# Shaping a nanobody against a TscA antitoxin

The target is a TscA-family antitoxin from a type II toxin-antitoxin system of Mammaliicoccus. Its binding site spans helices bearing I15, V19 and W54, strands bearing T28, V30, K37 and F39, and a loop bearing R24.

Target sequence: MNGEERVILTEVVEILEAVVEDKRETYTLVTEFNGDKTFLKVDREKQLESSIEWAINHIEGNIDLGIKK

Starting nanobody: QVQLQESGGGLVQAGGSLRLSCAASGSVGEILLSDWDRQAPGKQRELVATIYSDGSTDYADSVKGRFTISRDNAKNTVYLQMNSLKPEDTAVYYCNALIKRAKGFSLDYWGQGTQVTVSS

Modelled complex:
């Protein structure tokens, strides 16, 4: 594993650990479209789902795993 | 790991001023949105002021013209300047910030609060 891959995976682990430990009922998500930001209050299920999707996309976007579905 | 730390609270006489600070530390990216809330004994938590990443602000009617929210992005710090303080402003003040942690990902954080007491 090269140094760039190690940085990406370390970032994913640190963020997912923070998400798991921050047990609340309400979170704020942000989305951006054409420079406009939208802020949404979401429950924990949506926060976890969003975090998992982000982690998958971050790994696949920066590390060539060769995974196809 | 991001932590928010409030400071600047204390005891002040009515008509006085205080400046609260909310400093973000750790792996801090851009602050996208930040709030100051307050809670007085026996009352519900109240939103006091909001600042957005574009610099726009909103205030509760009870503090308009007396309080100013601002930020210093280079220091990852949000401020609440409180002027013309009244005994009714006595409360624990909390900061909240939505902070960019990575490309496409943000988390919101809360501080533990700072006491403001306004005596007549």
């Amino acid at each position: 594993m090269n140094g760039e891959e190690r940085v990406i995976l370390t970032e994913v682990v640190e963020i997912l650990e923070a998400v798991v430990e921050d047990k609340r009922e309400t979170y704020t998500l942000v989305t951006e479209f054409n420079g406009d930001k939208t802020f949404l209050k979401v429950d924990r299920e949506k926060q976890l789902e969003s975090s998992i999707e982000w982690a998958i996309n971050h790994i696949e976007g920066n590390i060539d795993l060769g995974i196809k579905k | 790991q991001v932590q928010l730390q409030e400071s600047g609270g204390g005891l002040v006489q009515a008509g006085g001023s205080l400046r609260l600070s909310c400093a973000a530390s750790g792996s801090v990216g851009e602050i996208l949105l930040s709030d100051w809330d307050r809670q007085a004994p026996g009352k519900q938590r109240e939103l006091v002021a909001t600042i957005y990443s574009d610099g726009s602000t909103d205030y509760a009617d009870s503090v308009k013209g007396r309080f100013t929210i601002s930020r210093d992005n280079a220091k990852n710090t949000v401020y609440l300047q409180m002027n013309s303080l009244k005994p009714e402003d006595t409360a624990v003040y909390y900061c909240n910030a939505l902070i960019k942690r990575a490309k496409g990902f943000s988390l919101d954080y809360w501080g533990q609060g700072t006491q403001v007491t306004v005596s007549s």

Every structure and binding effect here is a computational prediction, not a measurement. Nanobody numbering is sequential. Each step mutates the parent sequence, the best nanobody so far.

## 1. Position 32

Is L to Y at position 32, in CDR1, predicted to worsen binding?

Result: No, it is about equivalent, and the parent stays. Leucine touches the target's V30, while the larger tyrosine also reaches K37 and F39. The nanobody's L98 loses its own V30 contact, which may offset that gain.

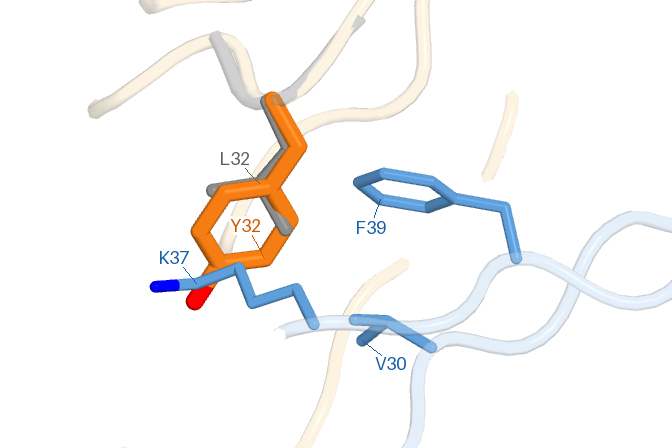
L to Y at position 32 beside target V30, K37 and F39, with the old side chain gray, the new orange and the target blue. Each close-up shows one of several predicted models, with close polar atoms joined by dashes; the text goes by what most predictions agree on, which may be fewer bonds.

## 2. Positions 32 and 98

Are L to P at position 32 and L to Y at position 98, in CDR3, predicted to strengthen binding?

Result: No, it appears weaker, and both are discarded. The parent's leucines cover the target's T28, V30 and F39, but the variant cannot be placed reliably. Proline may constrain CDR1, or tyrosine may crowd the strands.

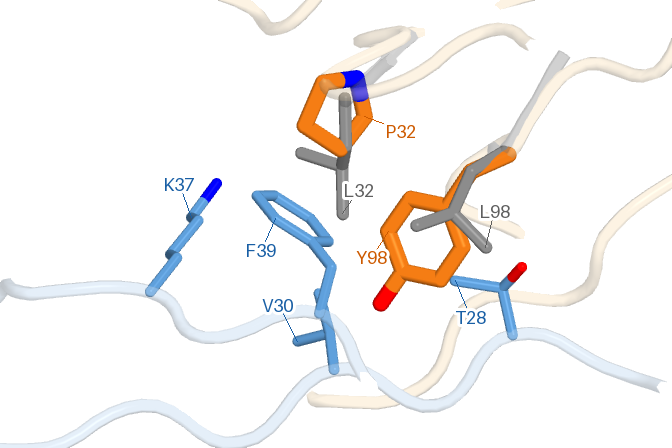
Proline 32 and tyrosine 98 near target T28, V30, K37 and F39.

## 3. Positions 32 and 107

Is predicted binding preserved, improved or reduced by L to W at position 32 and L to E at position 107, in CDR3?

Result: Reduced, so the parent stands. No dependable binding arrangement emerges. Glutamate may suit the target's greasy V19 less than L107 does, though the bulky tryptophan could also be responsible.

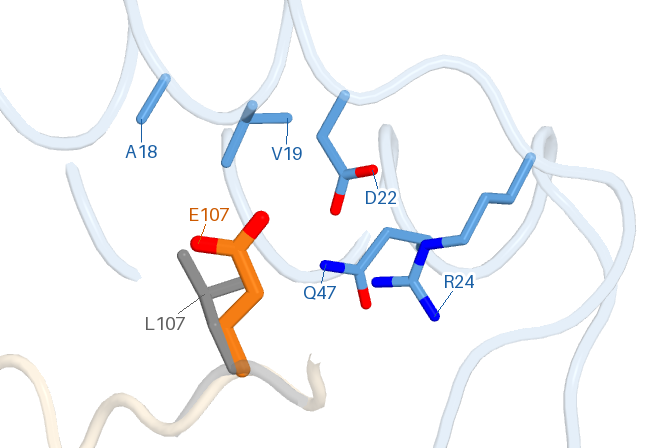
L to E at position 107 near target A18, V19, D22, R24 and Q47.

## 4. Position 106

Would you keep or drop S to I at position 106, in CDR3?

Result: Drop it; predicted binding suffers. Serine only grazes the target's V30. Isoleucine might seem a natural partner for valine, yet the modelled complex becomes uncertain, perhaps because the loop cannot accommodate a branched side chain here.

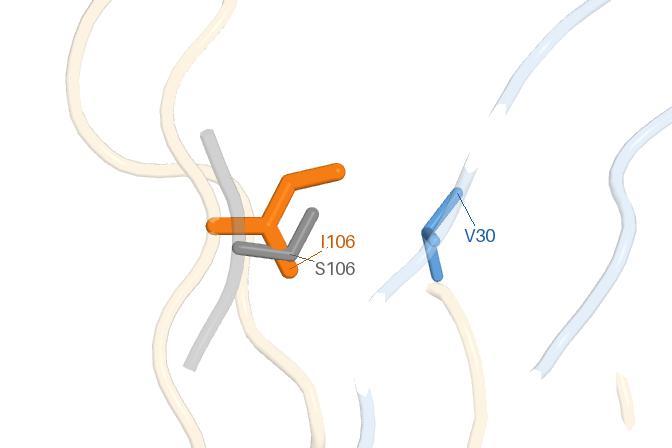
S to I at position 106 beside target V30.

## 5. Position 52

Is Y to V at position 52, in CDR2, predicted to worsen binding?

Result: No, it is better, and becomes the parent. Both residues rest against the target's F39, so an aromatic ring seems unnecessary. The contacts do not explain the gain.

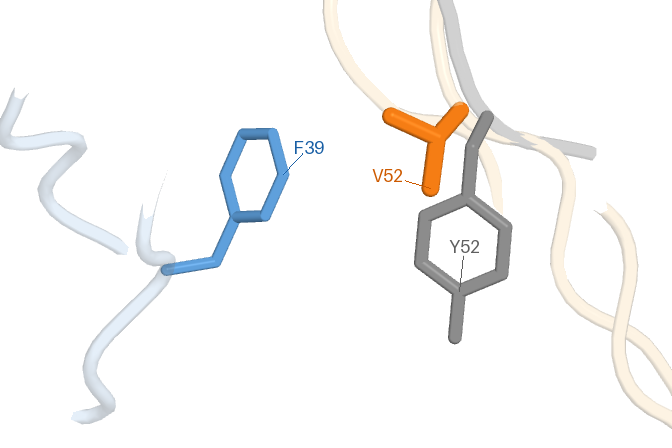
Y to V at position 52 beside target F39.

## 6. Positions 33 and 98

Are L to R at position 33, in CDR1, and L to V at position 98 predicted to strengthen binding?

Result: Yes, it appears far stronger, and both carry forward. Arginine, with its long hydrocarbon stem, keeps leucine's contact with the target's F39. Valine retains T28 and F39 but releases V30.

Nearby, the nanobody's L32 packs on target V30 and K37, its S106 settles against V30, and its V52 leaves F39. This repacking may explain the gain, but neither mutation can be credited alone.

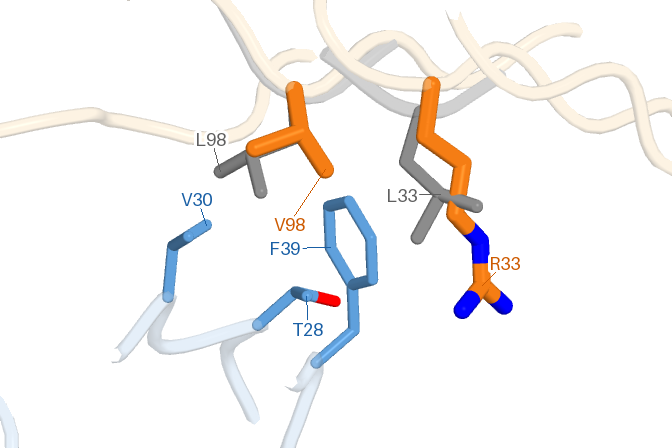
Arginine 33 and valine 98 near target T28, V30 and F39.

## 7. Positions 32, 107 and 108

Is predicted binding preserved, improved or reduced by L to T at position 32, L to K at position 107 and D to W at position 108?

Result: Greatly reduced, so none is kept. The variant finds no convincing fit. In the parent, CDR3's D108 forms a salt bridge with the target's R24, hydrogen-bonds to R24 and T28, and packs against Y27. Tryptophan cannot supply that charge pairing, making it one likely culprit.

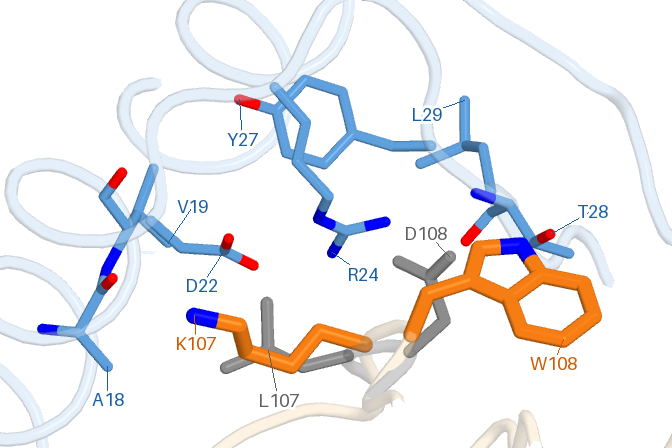
Lysine 107 and tryptophan 108 overlaid on the parent's pose, near target V19, R24, Y27 and T28.

## 8. Positions 33, 101 and 102

Would you keep or drop R to L at position 33, R to H at position 101 and A to G at position 102?

Result: Drop them; predicted binding suffers badly, and the nanobody's placement is unresolved. In the parent, R33 touches the target's F39, while CDR3's R101 meets I15 and A102 meets E11 and W54. Shortening all three may remove packing, and glycine could loosen the loop.

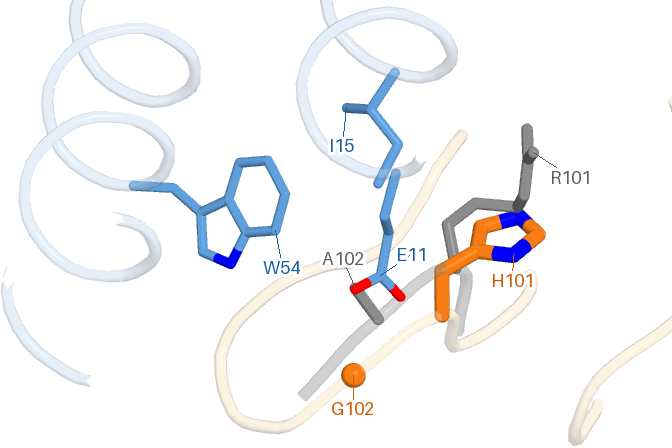
Histidine 101 and glycine 102 overlaid on the parent's pose, near target E11, I15 and W54.

## 9. Positions 29, 32 and 57

Are G to S at position 29, L to D at position 32 and T to I at position 57 predicted to worsen binding?

Result: No, it is better, and this becomes the parent. Aspartate gives up the target's V30 but keeps K37 and F39, adding a salt bridge to K37. The nanobody's E30 also pairs with that lysine, and its V52 regains F39.

Complementing the lysine plausibly helps. Positions 29 and 57 make no lasting target contact before or after, although they could act indirectly.

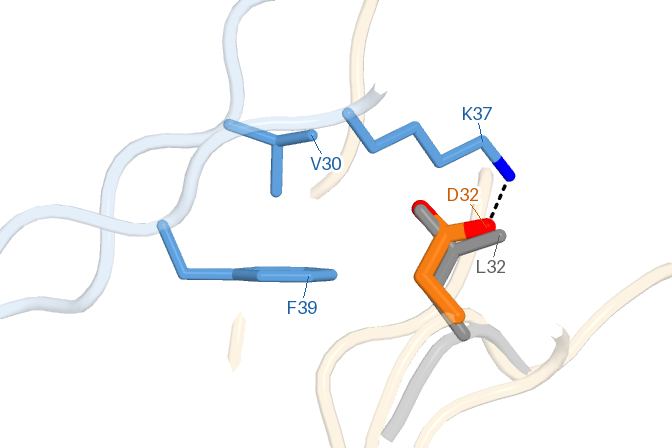
L to D at position 32 beside target V30, K37 and F39.

## 10. Position 32

Is D to N at position 32 predicted to strengthen binding?

Result: No, it appears comparable, so aspartate stays. Asparagine still packs on the target's K37 and F39, replacing the salt bridge with a hydrogen bond. A negative charge here seems optional.

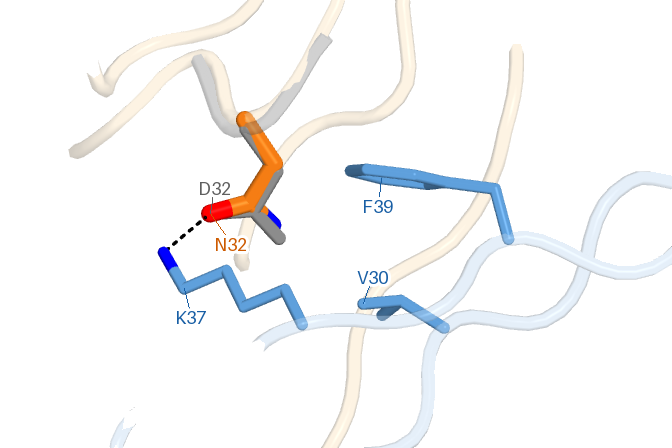
D to N at position 32 beside target V30, K37 and F39.

## 11. Positions 32 and 52

Is predicted binding preserved, improved or reduced by D to G at position 32 and V to A at position 52?

Result: Reduced, and the parent remains. Neither small replacement stays in contact with the target, and the nanobody's E30 loses its salt bridge too. The weaker hold on target K37 and F39 probably explains the decline.

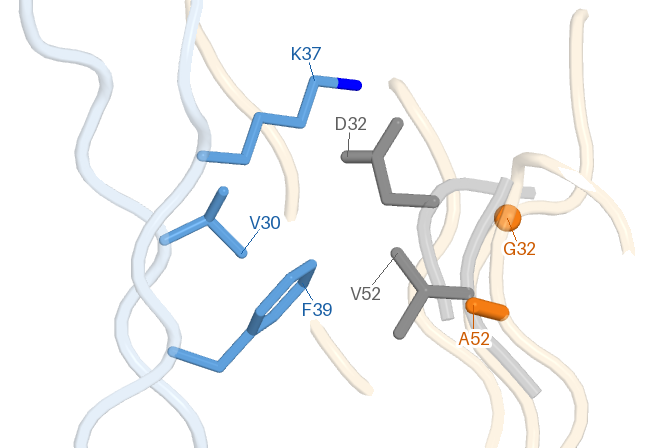
Glycine 32 and alanine 52 near target V30, K37 and F39.

## 12. Positions 104, 107 and 108

Would you keep or drop G to D at position 104, L to M at position 107 and D to Q at position 108?

Result: Drop them; predicted binding suffers. Position 104 still only brushes the target's W54, and methionine adds A18 to the V19 contact. Neutral glutamine hydrogen-bonds to R24 and T28 but loses the salt bridge and the packing on Y27 and T28. The nanobody's S106 also leaves target V30. These losses may outweigh methionine's reach.

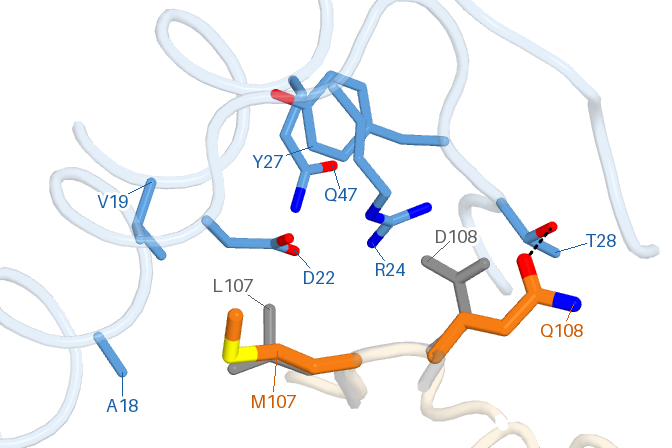
Methionine 107 and glutamine 108 near target A18, V19, R24, Y27 and T28.

## 13. Positions 106, 107 and 108

Are S to D at position 106, L to N at position 107 and D to N at position 108 predicted to worsen binding?

Result: Yes, it is far worse, and all are discarded. No trustworthy complex emerges. The mutations put a charge by the target's V30, an amide by V19 and a neutral residue by R24, and any of these could hurt.

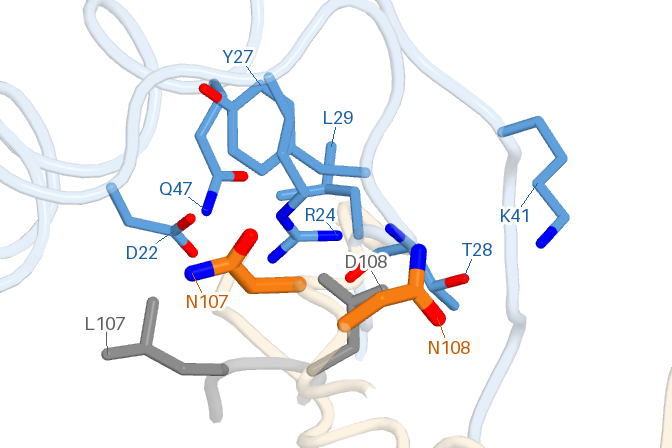
Asparagines 107 and 108 overlaid on the parent's pose, near target D22, R24, Y27 and T28.

## 14. Position 108

Is D to E at position 108 predicted to strengthen binding?

Result: No, it appears weaker, so aspartate stays. Glutamate keeps the salt bridge to the target's R24, adding another to K41 and a further hydrogen bond to T28, but loses Y27. Charge alone seems insufficient, and the shorter aspartate may simply fit better.

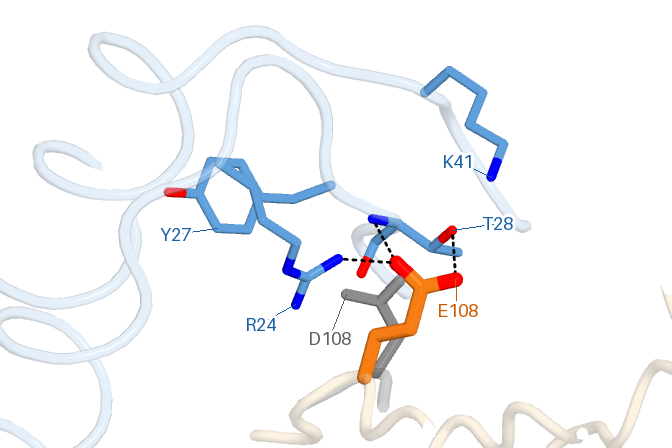
D to E at position 108 among target R24, Y27, T28 and K41.

## 15. Positions 101, 102 and 105

Is predicted binding preserved, improved or reduced by R to F at position 101, A to I at position 102 and F to N at position 105?

Result: Greatly reduced, leaving the parent unchanged. On the target, phenylalanine 101 adds E14 and isoleucine 102 adds E11 and I15. Asparagine 105, however, keeps only I15 and W54, losing V19 and S51.

The nanobody's K103 loses its backbone hydrogen bond to target W54, and its S106 leaves V30. Removing the ring that spans the helices is a plausible cause, though not an isolated one.

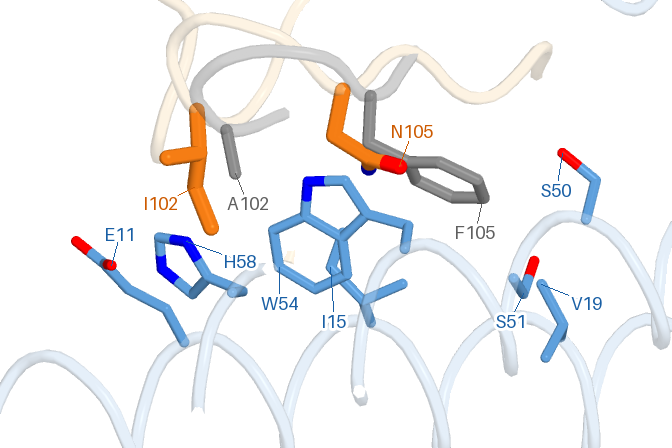
Isoleucine 102 and asparagine 105 near target E11, I15, V19, S51 and W54.

## 16. Position 108

Would you keep or drop D to I at position 108?

Result: Drop it; predicted binding falls sharply, with no reliable placement. Isoleucine's side chain can neither pair with the target's R24 nor hydrogen-bond to T28, which likely explains the loss.

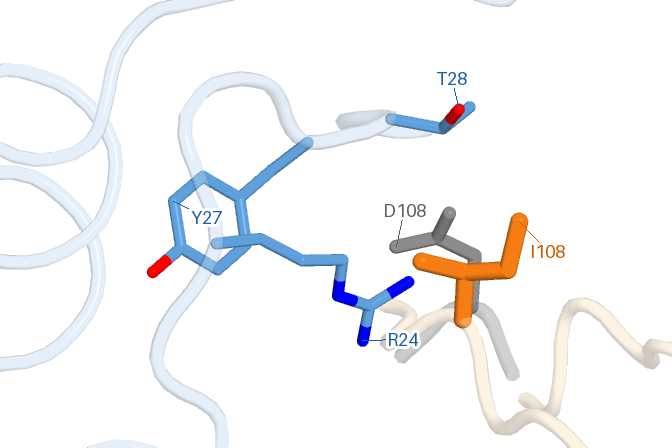
D to I at position 108 near target R24, Y27 and T28.

## What this target wants

The best design comes from step 9 and carries the mutations of steps 5, 6 and 9. It has a confidently modelled interface and is predicted to bind far better than the starting nanobody.

Final nanobody: QVQLQESGGGLVQAGGSLRLSCAASGSVSEIDRSDWDRQAPGKQRELVATIVSDGSIDYADSVKGRFTISRDNAKNTVYLQMNSLKPEDTAVYYCNAVIKRAKGFSLDYWGQGTQVTVSS

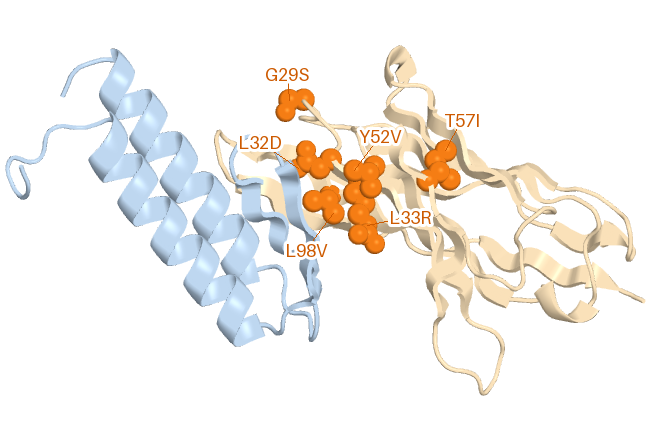
The final complex, with the target pale blue, the nanobody pale orange and the mutated side chains as orange spheres.

The predictions favor aspartate at nanobody position 108, facing target R24, Y27 and T28, with the nanobody's W110 also against R24. Even glutamate fares worse at 108.

Against the target's helices, they favor retaining the nanobody's hydrophobic F105 and L107, along with R101, A102 and the K103 backbone bond, although these side chains are only varied in combination.

On the strands, they favor compact valines at nanobody positions 52 and 98 and arginine at 33, all against target F39. Target K37 is well served by the nanobody's E30 plus aspartate or asparagine at 32.

They argue against isoleucine in place of the nanobody's small S106, stripping back positions 32 and 52 together, and assuming that extra contacts mean a better fit.